# Side-chain recognition between a nanobody and ClpS

The target is the ATP-dependent Clp protease adapter protein ClpS from Rhizobiaceae: MAEDIILKPKTITKPKLERPKLYKVILVNDDYTPREFVIMVLKAVFRMSEETGYRVMLTAHRLGTSVVVVCARDIAETKSKEAMDLAKEAGFPLMFTTEPEE

The starting binder is a nanobody (VHH): EVKLVESGGGLVQPGGSLRLSCAASGGITLFYVAGWYRQTPGKQRDLVADIRFSGRTNYGDSVKGRFTISRDNTKNTVYLQMNSLKPEDTAVYYCARGYSTARVLGEEDYDYWGQGTQVTVSS

Modelled complex:
């Protein structure tokens, strides 16, 4: 048996397990939340530049969703809740979800 | 690129009123937080008032009951209505805006500052 079969190292090689599993925060498009408010939330909660916030908002509008940030699970959940609490206080249905990055 | 423009300052007699305005231009101009600060020569800048997008307001002790901060998001403008003005209200008034979610706002929480407008209260 040729050793090349044993040396098939082409498994998925991920970054080392030394870092926590990462989660995506995902902006979900809706037809009721004003564009300026979406951008304000992205800048206030996620510290985006105006250009990046505009681009993320437009991506969600075009594709239905947009990835906002990839970070540790507790941060992703905390930031998503913070953003949705701002929206709830303002009377908008703005939604963020979290899911594992794969 | 974002620019804050203050207006409405000037000379007024004690007991008088002024309305300061702060307009934002140069991009997306909706801000989560806005504030008014004032400074007299040789002193530190003091909080006058701040307002959040939610409408929550906060005032410096010396101006409570006399000054009202408000905002009009359709015009991207923040106002300071100043009533019952006193000589000790004489200062340069600065508009500030930003995106901080801190529960108590300080000067470090603002991303943009105006150039200031002079308010002088004298007989």
């Amino acid at each position: 048996m040729a050793e090349d079969i044993i040396l098939k190292p082409k498994t998925i090689t991920k970054p080392k397990l030394e870092r926590p599993k990462l989660y995506k925060v995902i902006l979900v498009n809706d037809d009721y939340t004003p564009r300026e408010f979406v951008i304000m939330v992205l800048k206030a909660v996620f510290r985006m530049s105006e250009e990046t916030g505009y681009r993320v908002m437009l991506t969600a509008h075009r594709l239905g969703t947009s990835v906002v940030v990839v970070c540790a699970r507790d941060i992703a959940e905390t930031k998503s809740k913070e953003a949705m609490d701002l929206a709830k206080e303002a009377g908008f249905p703005l939604m963020f979800t979290t899911e594992p990055e794969e | 690129e974002v620019k804050l423009v203050e207006s409405g300052g000037g000379l007024v007699q004690p007991g008088g009123s002024l309305r300061l305005s702060c307009a934002a231009s140069g991009g997306i101009t909706l801000f989560y937080v806005a504030g008014w600060y004032r400074q007299t020569p040789g002193k530190q800048r003091d909080l006058v008032a701040d307002i959040r997008f939610s409408g929550r307001t906060n005032y410096g002790d010396s101006v409570k009951g006399r000054f009202t901060i408000s905002r009009d998001n359709t015009k991207n403008t923040v106002y300071l209505q100043m009533n019952s003005l006193k000589p000790e209200d004489t200062a340069v008034y600065y508009c500030a805006r930003g995106y901080s979610t801190a529960r108590v706002l300080g000067e470090e929480d603002y991303d943009y500052w105006g150039q200031g407008t002079q308010v002088t209260v004298s007989s």

The site on ClpS is largely helical. Its nonpolar residues, including Phe37, Ile39, Met40, Ala44 and Leu86, lie among Lys43 and several glutamates. Numbering is sequential along each chain and follows no antibody scheme.

All three binding loops take part. In CDR1, Ile28 rests on the target's Ile39 and Glu50, Leu30 on its Glu36, Phe37 and Met40, and Tyr32 on its Met40, Ala44 and Leu86. Phe53 of CDR2 covers target Phe37 and Met40. In CDR3, Tyr99 lies against the target's Met40, Lys43 and Ala44, hydrogen bonding to the lysine, and Thr101 touches the same alanine.

Structures and outcomes alike are computed, so a prediction rather than an assay settles each comparison. Each design is made from and compared with the best so far, called the reference.

## 1. G27L

The G27L variant shows greatly reduced predicted binding. Gly27 of CDR1 has no lasting contact with ClpS, yet with leucine there the binder cannot be placed reliably. The loop may need the flexibility or small size of glycine. The starting design remains the reference.

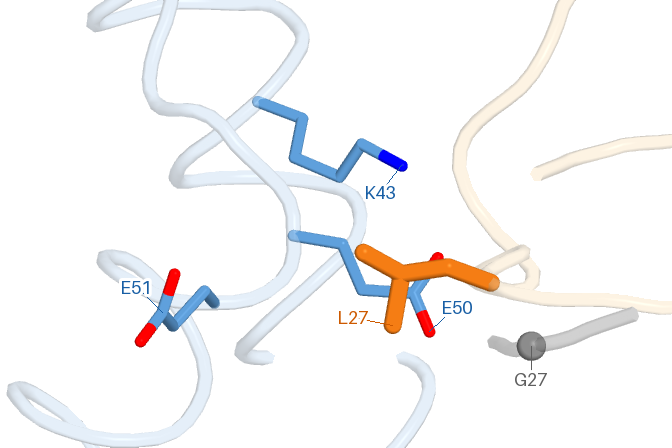
G27L laid onto the earlier pose near target Lys43, Glu50 and Glu51, with the old residue gray, the new one orange and the target's residues blue. The close-ups each come from a single predicted structure, whose polar contacts are dashed; the text counts only contacts that most of the models share.

## 2. F53Y

With F53Y, the binder is predicted to bind better. Phe53 of CDR2 lies on target Phe37 and Met40, whereas tyrosine, in a shifted pose, meets Ala90 and Phe92. Binder Ile28 gains target Met40, and binder Thr29 forms hydrogen bonds to target Glu36, although Tyr99 of CDR3 stops packing against the target's Lys43.

The added hydroxyl may favor a different seat for the ring, with part of the benefit arising in CDR1. This design becomes the reference.

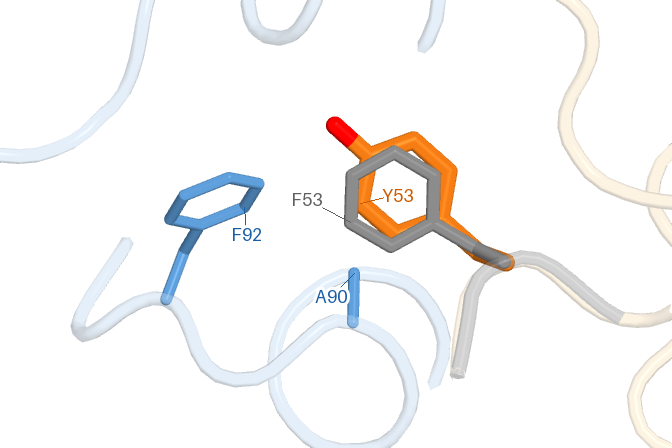
F53Y beside target Ala90 and Phe92, with the old binder laid onto the new pose.

## 3. I28V and Y99E

In the I28V and Y99E mutant, predicted binding is sharply diminished. In the reference, binder Ile28 touches target Glu36, Ile39, Met40 and Glu50, and binder Tyr99 covers target Met40 and Ala44. The variant has no dependable bound arrangement.

Valine offers less nonpolar surface, and glutamate replaces a ring with a negative charge at an already acidic site. Either could be responsible, and neither is kept.

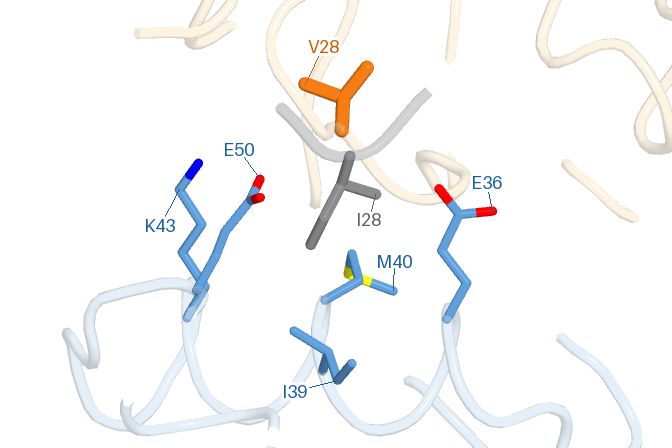
I28V laid onto the earlier pose, with target Glu36, Ile39, Met40, Lys43 and Glu50.

## 4. I28F and L30V

The I28F and L30V variant gains a great deal of predicted affinity. In CDR1, Phe28 keeps the packing partners of isoleucine and adds target Lys43, while losing a backbone hydrogen bond to target Glu50. Binder position 30 stays on target Glu36 and trades Phe37 for Met40.

As the pose shifts, binder Tyr53, Ser54 and Tyr99 pick up target Met40, Glu89 and Lys43, respectively. Binder Thr29 loses its hydrogen bonds to target Glu36, and binder Tyr32 leaves target Phe37. Broader packing seems to outweigh the lost bonds, though this design cannot divide the credit between its swaps. Both pass into the new reference.

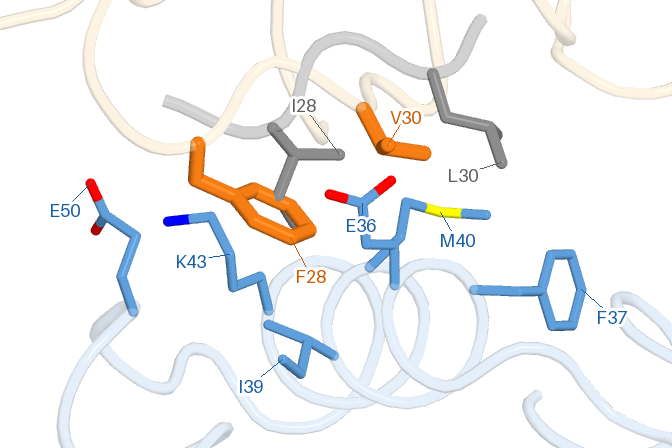
I28F and L30V among target Glu36, Phe37, Ile39, Met40, Lys43 and Glu50.

## 5. T57A

Against the reference, T57A is predicted to make a better binder. Neither threonine nor alanine at this CDR2 position holds a steady contact with ClpS, so the contacts do not explain the gain. The reference now carries F53Y, I28F, L30V and T57A.

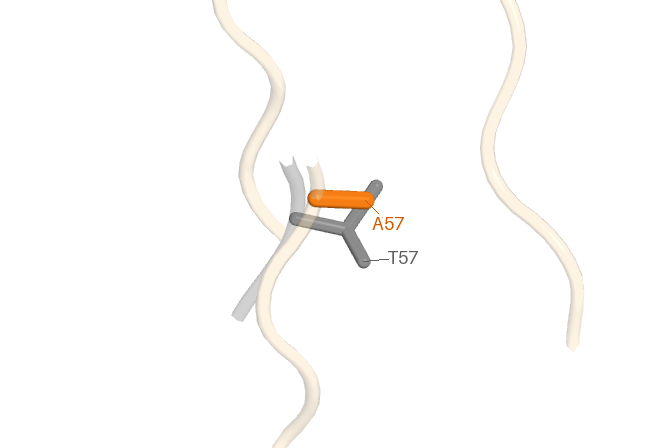
T57A, with no target residue close enough to be drawn.

## 6. F28Y and S54D

The F28Y and S54D variant shows much weaker predicted binding. In the reference, binder Phe28 sits among target Glu36, Ile39, Met40, Lys43 and Glu50, and Ser54 of CDR2 hydrogen bonds to target Glu89. No convincing complex emerges for the variant.

Aspartate would probably repel that glutamate, and the tyrosine hydroxyl may be hard to accommodate, but the two effects are not separated. The reference stands.

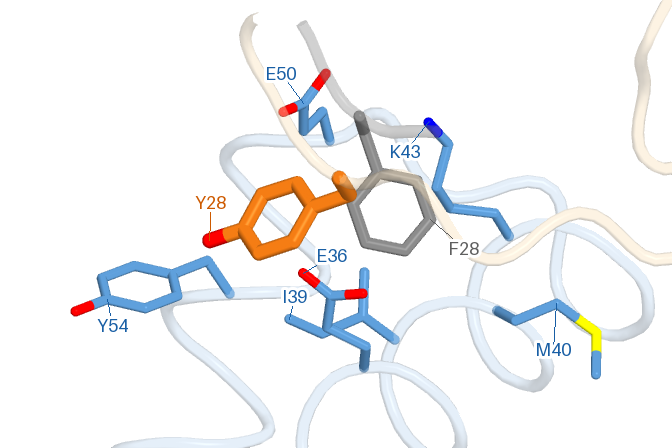
F28Y with target Glu36, Ile39, Met40, Lys43, Glu50 and Tyr54.

## 7. Y99F and T101V

With Y99F and T101V, the modelled binder ends up binding far worse. Each swap removes a hydroxyl from CDR3. Phe99 preserves the packing on target Met40, Lys43 and Ala44, but Val101 loses threonine's hydrogen bond and packing with target Glu82 and only grazes Ala44.

Binder Tyr32 gains target Ala44, while target Glu89 loses both its hydrogen bond to binder Ser54 and its salt bridge to binder Arg56. The lost polar contacts are a plausible cause, although neither swap is tested alone. Both are dropped.

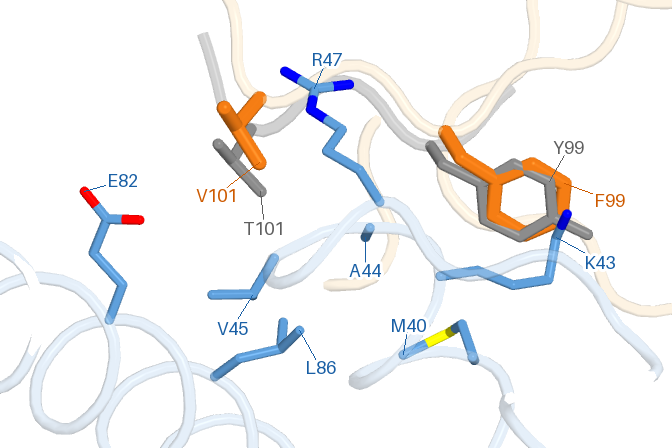
Y99F and T101V with nearby target residues, including Met40, Lys43, Ala44 and Glu82.

## 8. V30F

In mutant V30F, computed binding is greatly diminished. Val30 of CDR1 touches target Glu36 and Met40, whereas phenylalanine touches only Glu36. The ring is probably too bulky to settle beside the methionine, so the larger side chain makes less contact. Valine stays.

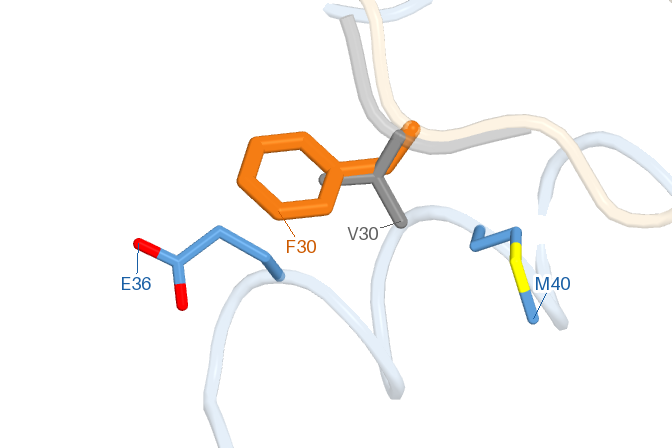
V30F beside target Glu36 and Met40.

## 9. Y32T

The Y32T variant roughly keeps its predicted affinity. Tyr32 of CDR1 spans target Met40 and Leu86, while threonine reaches only Met40. Binder Thr101 also leaves target Ala44. The ring and these lost contacts appear dispensable here, but with no clear gain the reference retains tyrosine.

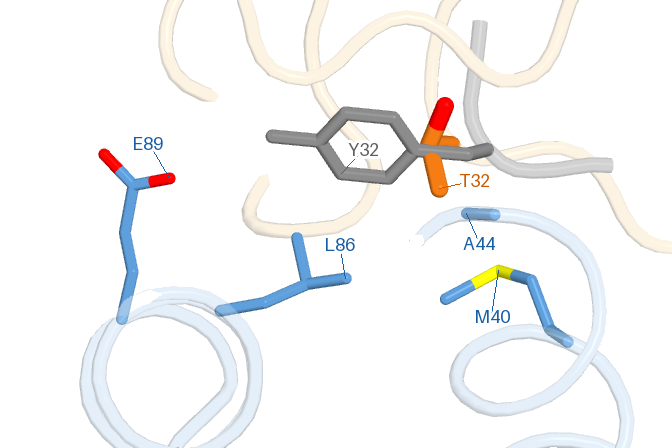
Y32T with target Met40, Ala44, Leu86 and Glu89.

## 10. F28Y and V30M

Against the reference, F28Y with V30M is predicted to give a far poorer binder. Binder Tyr28 loses the ring's contacts with target Met40 and Lys43, gaining a backbone hydrogen bond to Glu50. Binder Met30 adds target Phe37 to valine's partners, and binder Tyr99 gains a hydrogen bond to target Lys43.

These additions apparently fail to repay the packing lost at position 28, though the longer methionine may carry its own cost. Neither swap is kept.

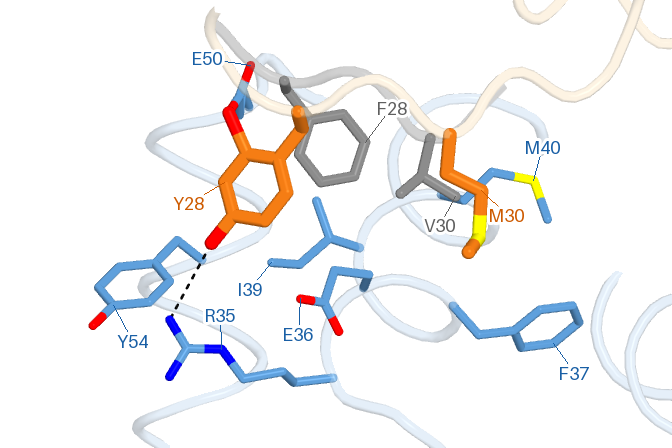
F28Y and V30M with nearby target residues, including Glu36, Phe37, Ile39, Met40 and Glu50.

## 11. F31R

The F31R variant shows severely reduced binding in the prediction. Phe31 of CDR1 only brushes target Met40, yet arginine leaves the binder without a well-defined position on ClpS. The phenyl ring may support the shape of the loop in a way that a flexible, charged chain cannot. The reference is unchanged.

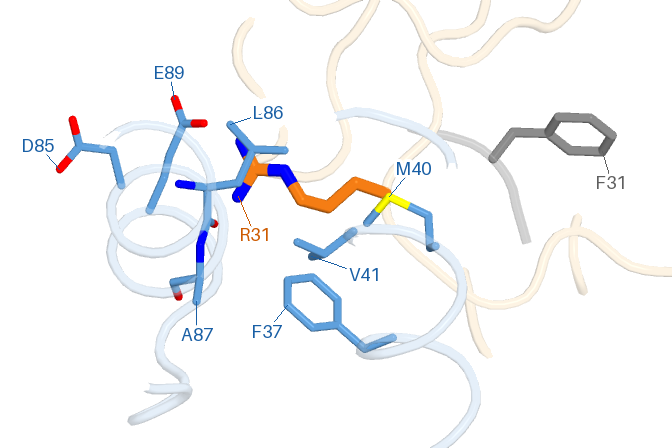
F31R laid onto the earlier pose, near target residues including Phe37, Met40, Val41 and Leu86.

## 12. F28D

As for F28D, the binder is expected to bind far worse. Binder Asp28 retains target Met40 and Lys43 but gives up Glu36, Ile39 and Glu50. The pose shifts, and binder Tyr32 gains target Phe37 and a hydrogen bond to the Leu86 backbone. In CDR2, Tyr53 trades target Met40 for Phe92, and Ser54 lets go of target Glu89.

A short, acidic side chain seems ill suited to a nonpolar patch flanked by glutamates, even with a lysine nearby. Phe28 stays.

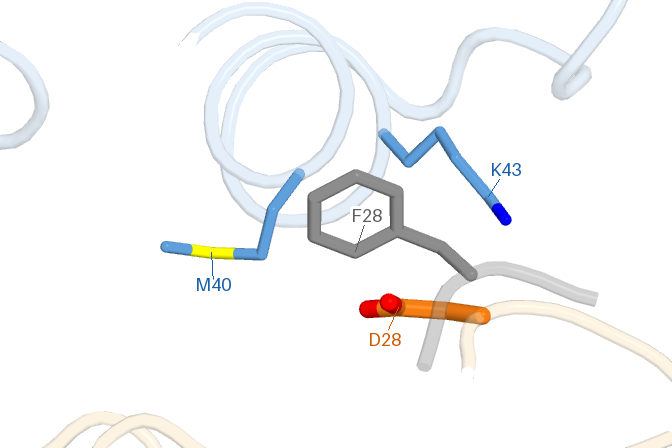
F28D beside target Met40 and Lys43, with the old binder laid onto the new pose.

## 13. F31W

In mutant F31W, predicted binding falls steeply. Both rings make only glancing contact with target Met40, so the contacts offer no explanation. Together with F31R, the result suggests that CDR1 needs the particular size and shape of phenylalanine here, and the reference keeps it.

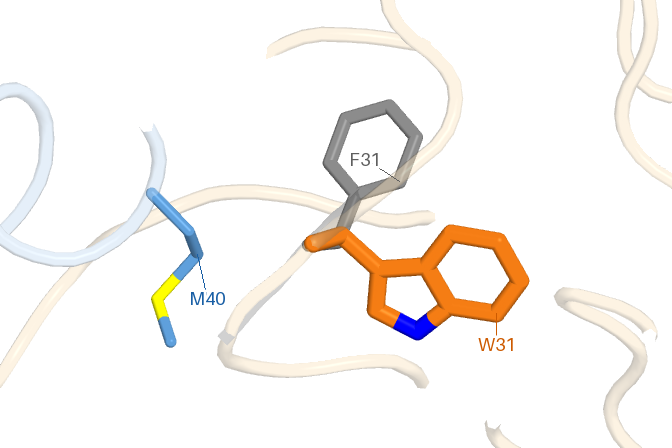
F31W beside target Met40.

## 14. F28V and Y32L

The F28V and Y32L variant loses much of its predicted affinity. Of phenylalanine's partners, binder Val28 retains only target Glu50, with an added backbone hydrogen bond. Binder Leu32 keeps tyrosine's contacts with target Met40 and Leu86. Binder Tyr53 and Thr101 lose target Met40 and Ala44, respectively, while binder Tyr99 gains a hydrogen bond to target Lys43.

Since position 32 tolerates threonine, the smaller residue at 28 is the likelier cause. Neither swap goes forward.

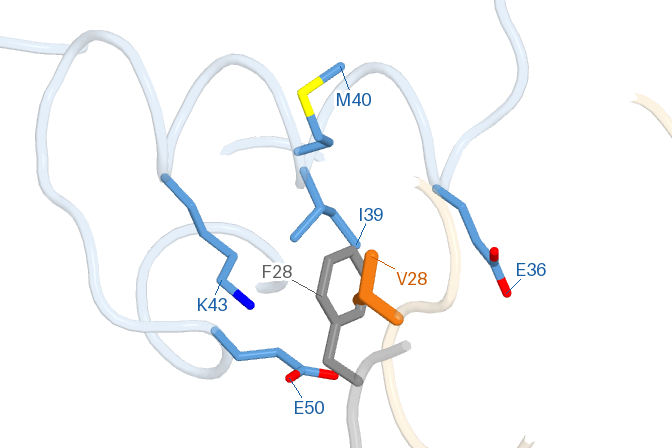
F28V with target Glu36, Ile39, Met40, Lys43 and Glu50.

## 15. F28K and Y53V

Against the reference, F28K with Y53V is predicted to leave a much poorer binder. The swaps remove the CDR1 ring beside target Ile39 and Lys43 and the CDR2 ring on target Phe37, Met40 and Ala90. The variant's placement is uncertain.

Lysine could in principle pair with a nearby glutamate, but losing both broad aromatic faces probably costs more. The reference holds.

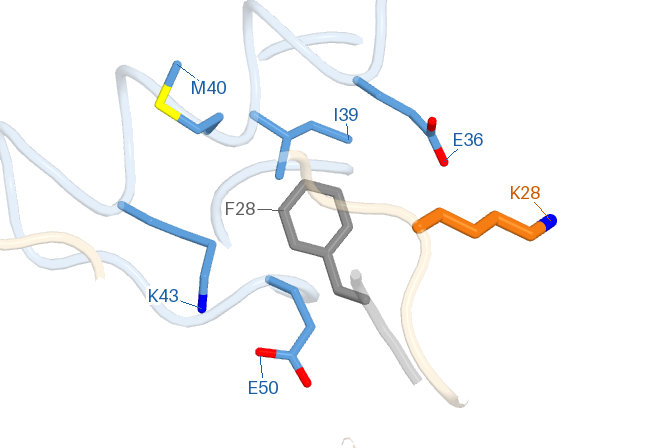
F28K laid onto the earlier pose, with target Glu36, Ile39, Met40, Lys43 and Glu50.

## 16. F28L

The F28L variant shows greatly reduced computed binding. Binder Leu28 keeps most of the ring's partners but misses target Met40. It gains a backbone hydrogen bond to target Glu50, while binder Thr29 bonds to target Glu36 and binder Tyr32 reaches target Ala44. Meanwhile, binder Ser54 and Arg56 lose their polar links to target Glu89, and binder Thr101 leaves Ala44.

Nonpolar character alone appears insufficient at position 28, and the effects extend to the other loops. The swap is dropped.

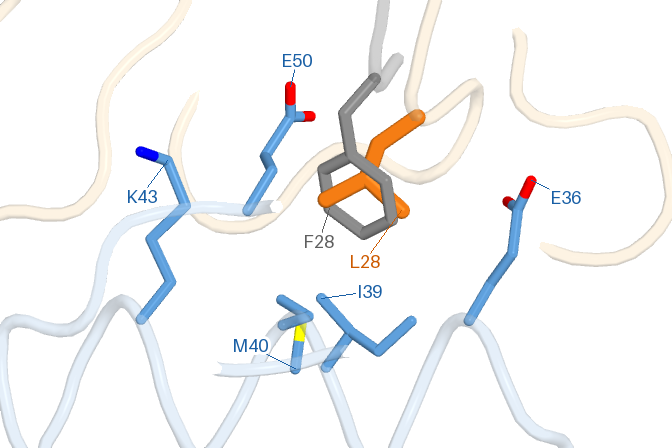
F28L with target Glu36, Ile39, Met40, Lys43 and Glu50.

## 17. F28I

With F28I, the binder ends up binding far worse in the prediction. Restoring the starting isoleucine keeps target Glu36, Ile39 and Glu50 and recovers the backbone hydrogen bond to Glu50, but forfeits Met40 and Lys43.

This reversal isolates one swap from design 4 and shows that Phe28 matters in its own right, probably because its flat ring spans the whole patch. The separate effect of L30V remains unknown. The reference stands.

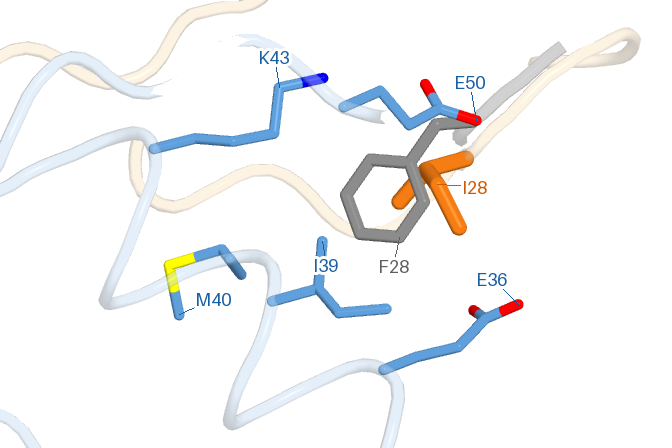
F28I with target Glu36, Ile39, Met40, Lys43 and Glu50.

## The resulting complex

The best overall is design 5, carrying I28F, L30V, F53Y and T57A. It is predicted to bind far better than the start, and its interface is modelled with confidence.

Its sequence is: EVKLVESGGGLVQPGGSLRLSCAASGGFTVFYVAGWYRQTPGKQRDLVADIRYSGRANYGDSVKGRFTISRDNTKNTVYLQMNSLKPEDTAVYYCARGYSTARVLGEEDYDYWGQGTQVTVSS

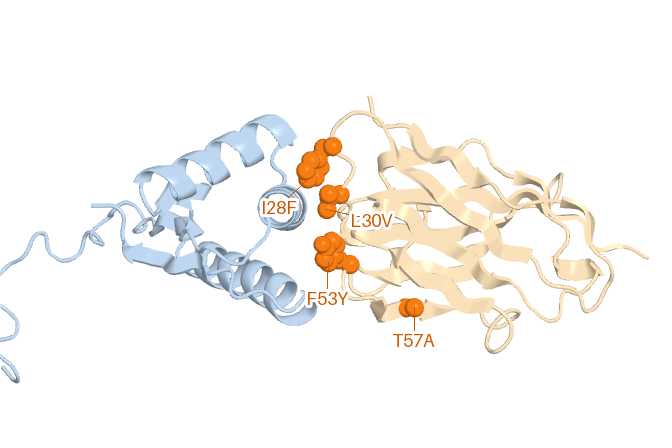
The whole final complex, with ClpS pale blue, the binder pale orange and the side chains that differ from the start as orange spheres.

## What ClpS asks of a binder

The predictions favor a nonpolar cluster around target Met40, formed by binder positions 28, 30, 32, 53 and 99. Position 28 does best with phenylalanine, which reaches target Ile39, Met40 and Lys43 together. Position 30 suits compact valine, position 53 prefers tyrosine to phenylalanine, and position 32 accepts either tyrosine or threonine. Tyrosine is the supported choice at 99, although it is never varied alone.

Around this cluster, the favored design meets the target's glutamates with polar partners: binder Ser54 and Arg56 for Glu89, and binder Thr101 for Glu82. Binder Gly27, Phe31 and Ala57 are also preferred, despite little or no target contact.

The predictions disfavor aliphatic or acidic replacements for Phe28, a bulky ring at 30, leucine at 27, and arginine or tryptophan at 31. Paired swaps also warn, less conclusively, against acids at 54 or 99 and against removing the hydroxyls at 99 and 101. Extra hydrogen bonds do not rescue any design that gives up the broad packing of Phe28.